The target is a VOC family protein from a Nitrospinota bacterium: MASDSPDSRPAVALGHVSLEVSDLPASAEFFTGLGMREIVLRDSFAVLELRGGSHLILNQAEGPVSPGTKVPFDLMVDDIEATRDAFEERGLSPSGFEKGQVHTEFTISGPDGCNVTMTSSHTSGRVV

The starting binder is an antibody Fv: VH: QVQLQQSGPEDVKPGASVKISCKASGYKKSFLAHPLNWVKQSPGKGLEWLAHINLFLYAEYNPSLKSRATLTVDKSSSTVYLELRSLTSEDSSVYYCARGPWYGAKKPDSYWGQGTTVTVSS VL: DIVMTQTPSSLPVSLGDQASISCRSSQSFLYSSGKRYLEWYLQKPGQSPKLLIYKASNRLSGVPDRFSGSGSGTDFTLKISRVEAEDLGIYYCFQSLQLPPTFGAGTKLELK

Binder residues are marked heavy or light and numbered sequentially along each chain; all others belong to the target. Nothing here was measured experimentally: structures and binding effects are computational predictions.

At the start, heavy CDR-H1 lies along the target helix bearing Asp85, Ala86, Glu89 and Arg90. CDR-H2 meets Leu34, Gly35 and Val77, while the light chain reaches Glu29 and the strand around Glu38.

In the first round, do heavy K28H and A33D reduce affinity? Heavy Lys28 hydrogen-bonds to Glu89 through its backbone; heavy Ala33 does likewise to Arg90 and rests against Ala86 and Glu89. Yes, predicted affinity falls sharply, and no reliable pose emerges. An aspartate near Glu89 may be repelled, though this pair cannot separate the two mutations.

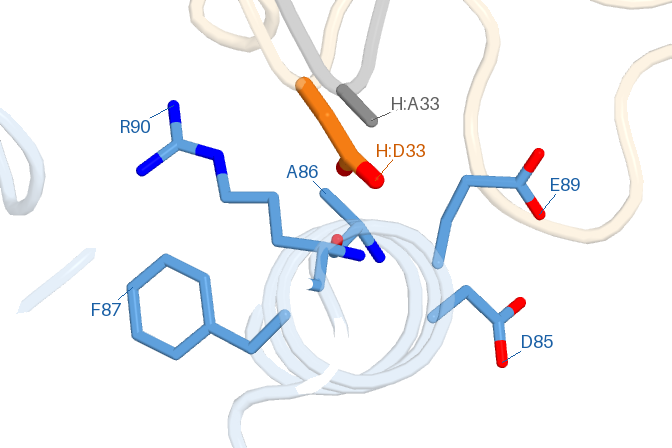
Heavy A33D is laid onto the earlier pose near Ala86, Glu89 and Arg90, with the old side chain gray, the new orange and target residues blue. These views use one predicted model apiece and draw its polar contacts as dashes; the text goes by what most predictions agree on, which may be fewer bonds.

Would heavy K29Q and F56P with light Y31L disrupt binding? Heavy Lys29 forms a salt bridge with Glu88, heavy Phe56 covers Leu34, Gly35 and Val77, and light Tyr31 leans on Arg42. Yes, predicted binding is badly disrupted, and the pose is uncertain. Losing a charge and two rings probably removes too much.

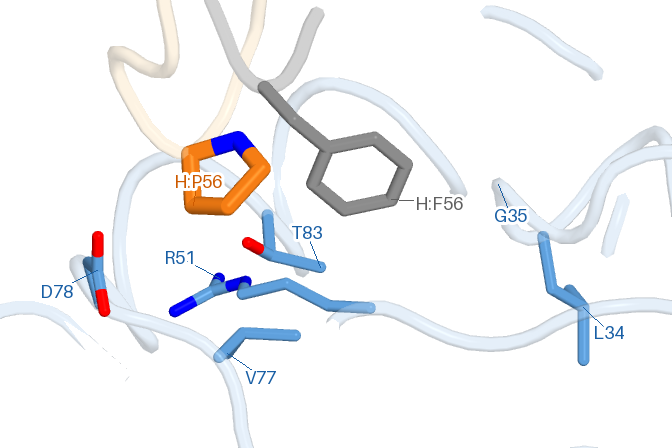
Heavy F56P is shown with Leu34, Gly35 and Val77.

If we swap in heavy K29A alone, does the binder hold on differently? Besides pairing with Glu88, this lysine lies against Asp85 and bonds to Glu89 through its backbone. Yes, it is predicted to lose much of its hold, with no settled placement. A long, positive side chain seems to suit this acidic helix.

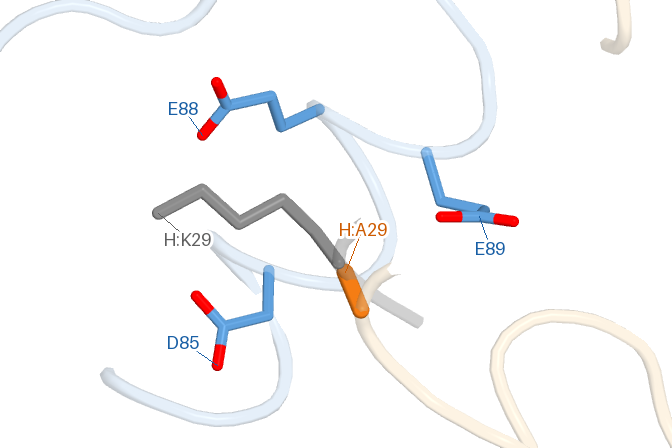
Heavy K29A is shown with Asp85, Glu88 and Glu89.

How do heavy L55Q and F56Y alter the interaction? Heavy Leu55 grazes Thr83, Ala86, Phe87 and Arg90, while heavy Phe56 covers the Leu34 patch. The predicted interaction is greatly diminished, leaving no trustworthy contacts. Both mutations add polarity, which may be costly on this largely nonpolar surface.

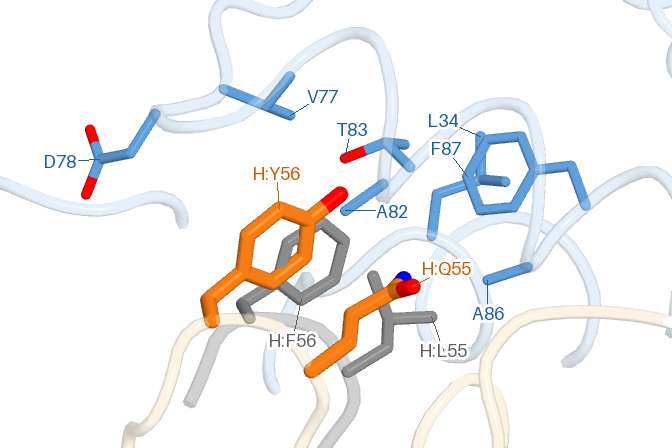
Heavy L55Q and F56Y are laid onto the earlier pose near Val77, Thr83 and Phe87.

Do heavy Y27L and S30P reduce affinity? Heavy Tyr27 brushes Glu89, and heavy Ser30 sits against Asp85 and Ala86. Yes, computed affinity drops steeply, and the pose is unresolved. Proline restricts the backbone and could distort CDR-H1, although the lost ring may also matter.

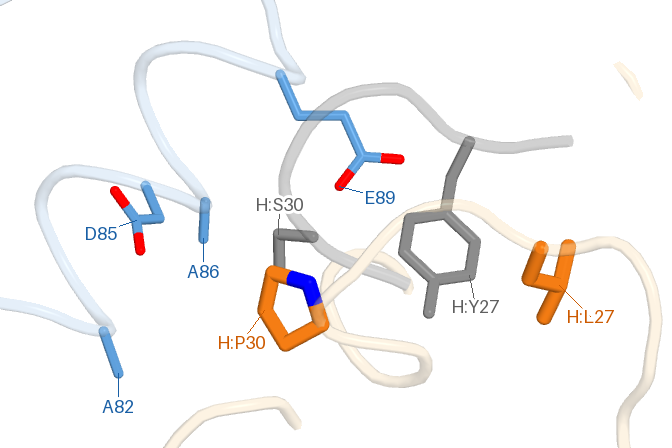
Heavy Y27L and S30P are shown with Asp85, Ala86 and Glu89.

Would light S33N and Y37L disrupt binding? Light Ser33 touches Leu41, and light Tyr37 hydrogen-bonds to Glu38. Yes, binding is predicted to weaken, with no dependable pose. Leucine cannot replace the tyrosine's hydrogen bond, which is one possible cause.

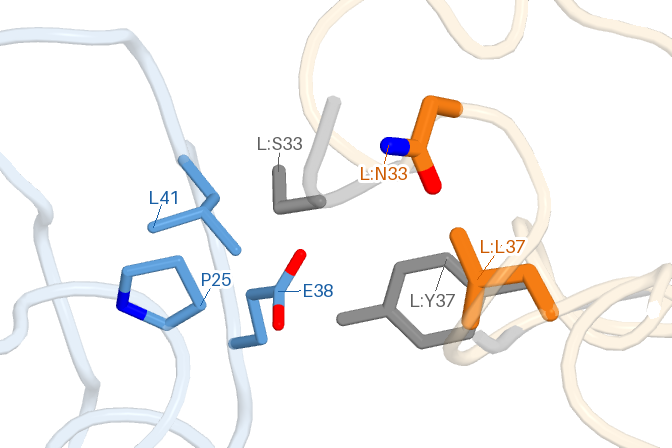
Light S33N and Y37L are laid onto the earlier pose near Pro25, Glu38 and Leu41.

With heavy A33D alone, replacing the methyl against Ala86 and Glu89, does the binder hold on differently? Yes, its modelled hold is far weaker, and it cannot be placed reliably. This mutation suffices for a loss like the first round's, probably by crowding a negative charge against an acidic helix.

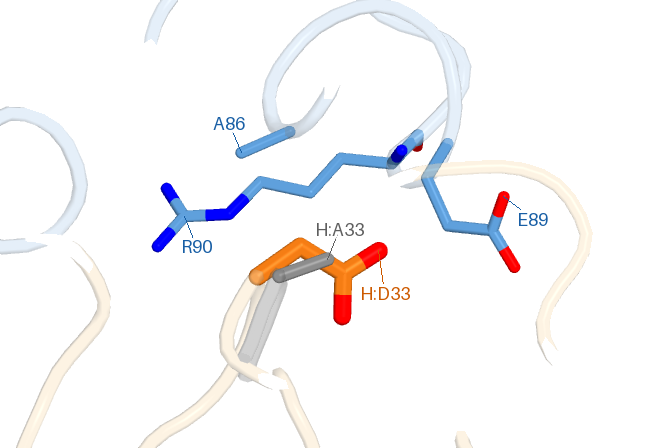
Heavy A33D is laid onto the earlier pose near Ala86, Glu89 and Arg90.

How do heavy Y27W and F56P with light Y37N alter the interaction? The original rings respectively skim Glu89, cover the Leu34 patch and bond to Glu38. The computed interaction is much diminished, with no clear pose. Both variants containing heavy Pro56 fare badly, which casts suspicion on it without isolating it.

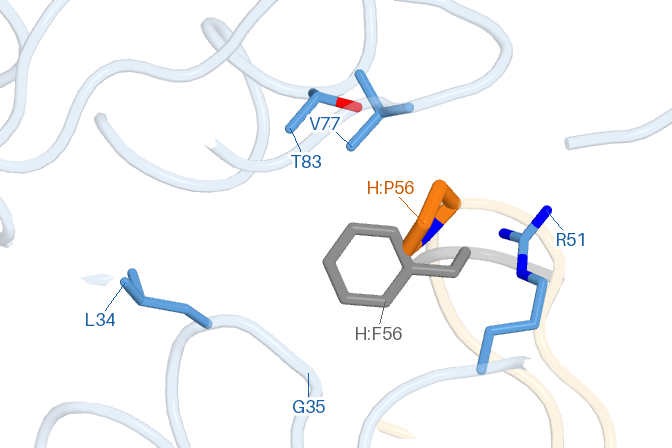
Heavy F56P is shown with Leu34, Val77 and Thr83.

Does heavy H34F, replacing a histidine that only grazes Arg90, reduce affinity? No, it raises predicted affinity greatly, giving the best design so far. The phenylalanine lies against Arg90, while heavy Tyr27 gains packing with Glu89 and heavy Tyr103 with Glu29. The larger, less polar ring probably offers arginine a better face to rest on.

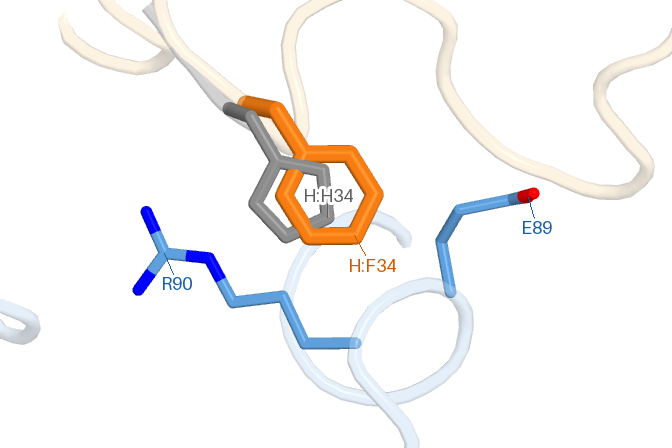
Heavy H34F is shown with Glu89 and Arg90.

Would adding heavy A105S with light S32L and P100Q disrupt binding? None of the replaced residues contacts the target steadily. No, predicted binding is enhanced, and all three join the best design so far. Light Leu32 just brushes Val40, the other two make no steady contact, and heavy Tyr103 leaves Glu29. These contacts do not explain the gain.

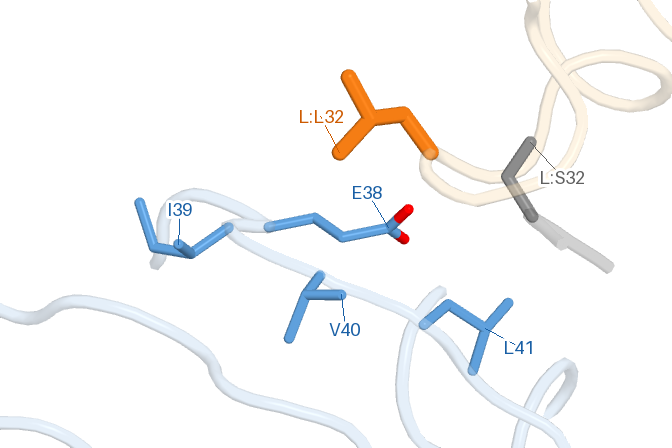
Light S32L is shown with Glu38, Ile39, Val40 and Leu41.

If we swap in heavy G104L and light L60A, both at positions lacking steady target contact, does the binder hold on differently? Yes, its predicted hold loosens. Heavy Leu104 reaches Glu29, but heavy Phe56 leaves Leu34 and Gly35, and heavy Tyr58 loses its hydrogen bond to Arg51. The new contact may not repay those losses, and either mutation could be responsible.

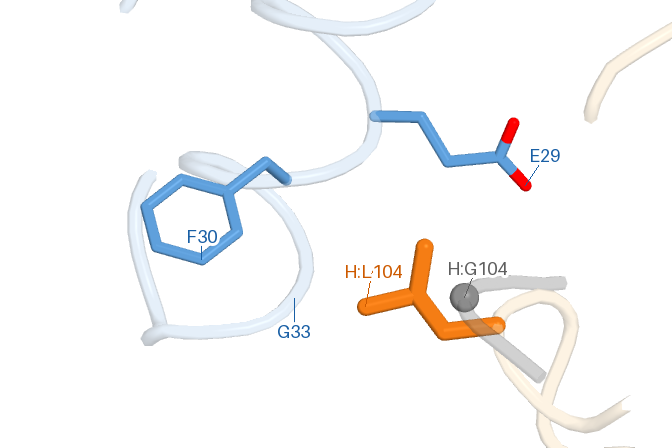
Heavy G104L is shown with Glu29, Phe30 and Gly33.

How do heavy F56Y and G104L alter the interaction? The phenylalanine covers Leu34, Gly35 and Val77; the glycine has no steady partner. The predicted interaction is about unaltered, so neither is kept. Heavy Tyr56 meets Val77 and Asp79 and hydrogen-bonds to Thr83, while heavy Leu104 touches Glu29 and Phe30. Lost links from heavy Tyr58 to Arg51 and heavy Lys75 to Asp79 may offset these gains.

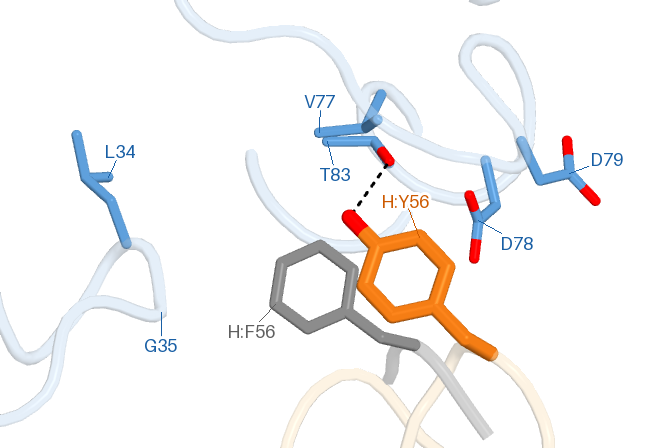
Heavy F56Y is shown with Val77, Asp79 and Thr83.

Does heavy F56L, replacing the ring over Leu34, Gly35 and Val77, reduce affinity? Yes, it reduces computed affinity. The leucine merely skims Arg51, and heavy Ser30, Leu55 and Tyr58 lose contacts too. Hydrophobicity alone seems insufficient without a ring's reach and flat surface.

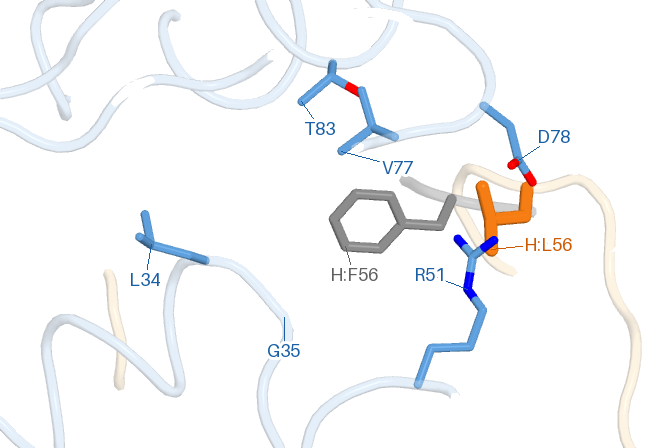
Heavy F56L is shown with Leu34, Gly35, Arg51 and Val77.

Would heavy F56Y alone, at that same patch, disrupt binding? No, predicted binding looks undisturbed, and the best design so far stands. Tyrosine again meets Val77 and Asp79 and bonds to Thr83, while heavy Tyr58 trades Arg51 for Asp78, apparently an even exchange overall. This tolerance points to heavy L55Q in the fourth round's loss, though the background differed.

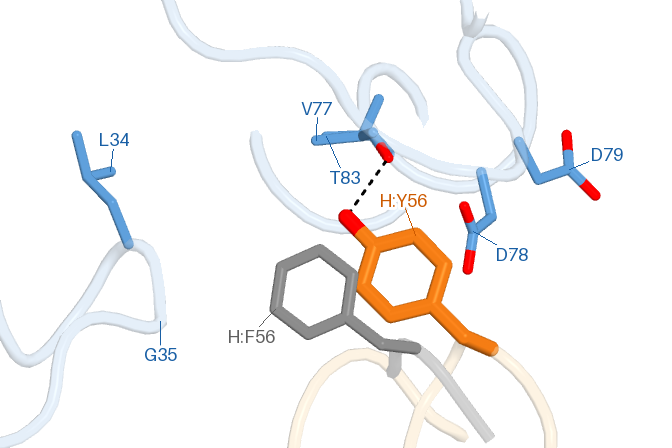
Heavy F56Y is shown with Val77, Asp78, Asp79 and Thr83.

If we swap in heavy F56Y with heavy S110D, does the binder hold on differently? The phenylalanine covers the Leu34 patch, and the serine has no steady target contact. Yes, it is predicted to hold on better, and both are kept. Heavy Tyr56 now hydrogen-bonds to the Leu34 backbone and nestles against Leu34, Val77 and Thr83. Heavy Leu55 gains Phe87, while light Arg36 loses a salt bridge to Glu29. Since tyrosine alone is neutral, heavy Asp110 appears to make the difference, presumably indirectly, as it has no steady contact either.

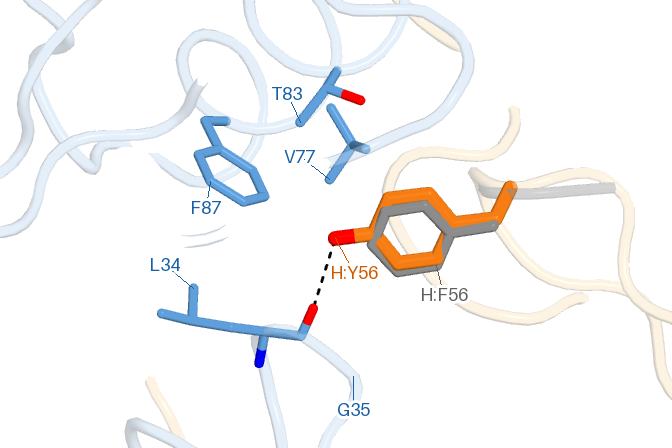
Heavy F56Y is shown with Leu34, Val77, Thr83 and Phe87.

How do heavy S30D and Y56R alter the interaction? The serine rests on Asp85 and Ala86 with a backbone bond to Glu89; the tyrosine contacts Leu34, Val77 and Thr83. The predicted interaction is greatly diminished, and the pose shifts. Heavy Asp30 retains only the backbone bond, and heavy Arg56 pairs with Asp78 but sits close to Arg51. Like charges may repel at both positions.

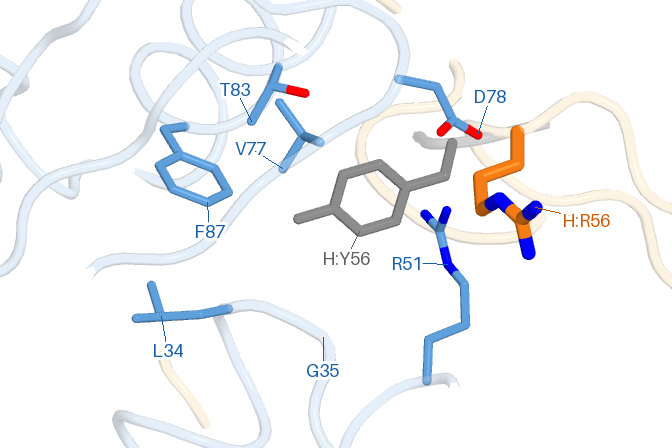
Heavy Y56R is shown with Leu34, Arg51, Val77 and Asp78.

The best design overall, predicted to bind far better than the start, carries heavy H34F, F56Y, A105S and S110D with light S32L and P100Q: VH: QVQLQQSGPEDVKPGASVKISCKASGYKKSFLAFPLNWVKQSPGKGLEWLAHINLYLYAEYNPSLKSRATLTVDKSSSTVYLELRSLTSEDSSVYYCARGPWYGSKKPDDYWGQGTTVTVSS VL: DIVMTQTPSSLPVSLGDQASISCRSSQSFLYLSGKRYLEWYLQKPGQSPKLLIYKASNRLSGVPDRFSGSGSGTDFTLKISRVEAEDLGIYYCFQSLQLQPTFGAGTKLELK

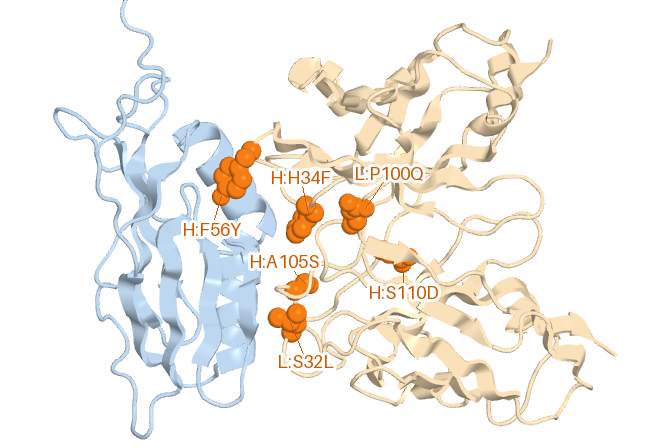
The final complex shows the target in pale blue, the binder in pale orange and the changed side chains as orange spheres.

Along the helix from Asp85 to Arg90, the predictions favor a long, positive heavy Lys29, a small heavy Ala33 and an aromatic heavy Phe34, with CDR-H1 backbone bonds to Glu89 and Arg90 intact. At the Leu34 and Val77 patch they favor a ring at heavy position 56, with tyrosine pulling ahead when joined by heavy Asp110, and probably a nonpolar heavy Leu55. Heavy Trp102 also rests on Arg90, and light Arg36 and Lys55 pair with Glu38 and Glu29, though these three are never varied.

The predictions disfavor alanine at heavy 29, aspartate at heavy 33 and leucine at heavy 56. Less certainly, because the evidence comes from combined mutations, they argue against proline or aspartate at heavy 30, proline or arginine at heavy 56, and removing light Tyr37.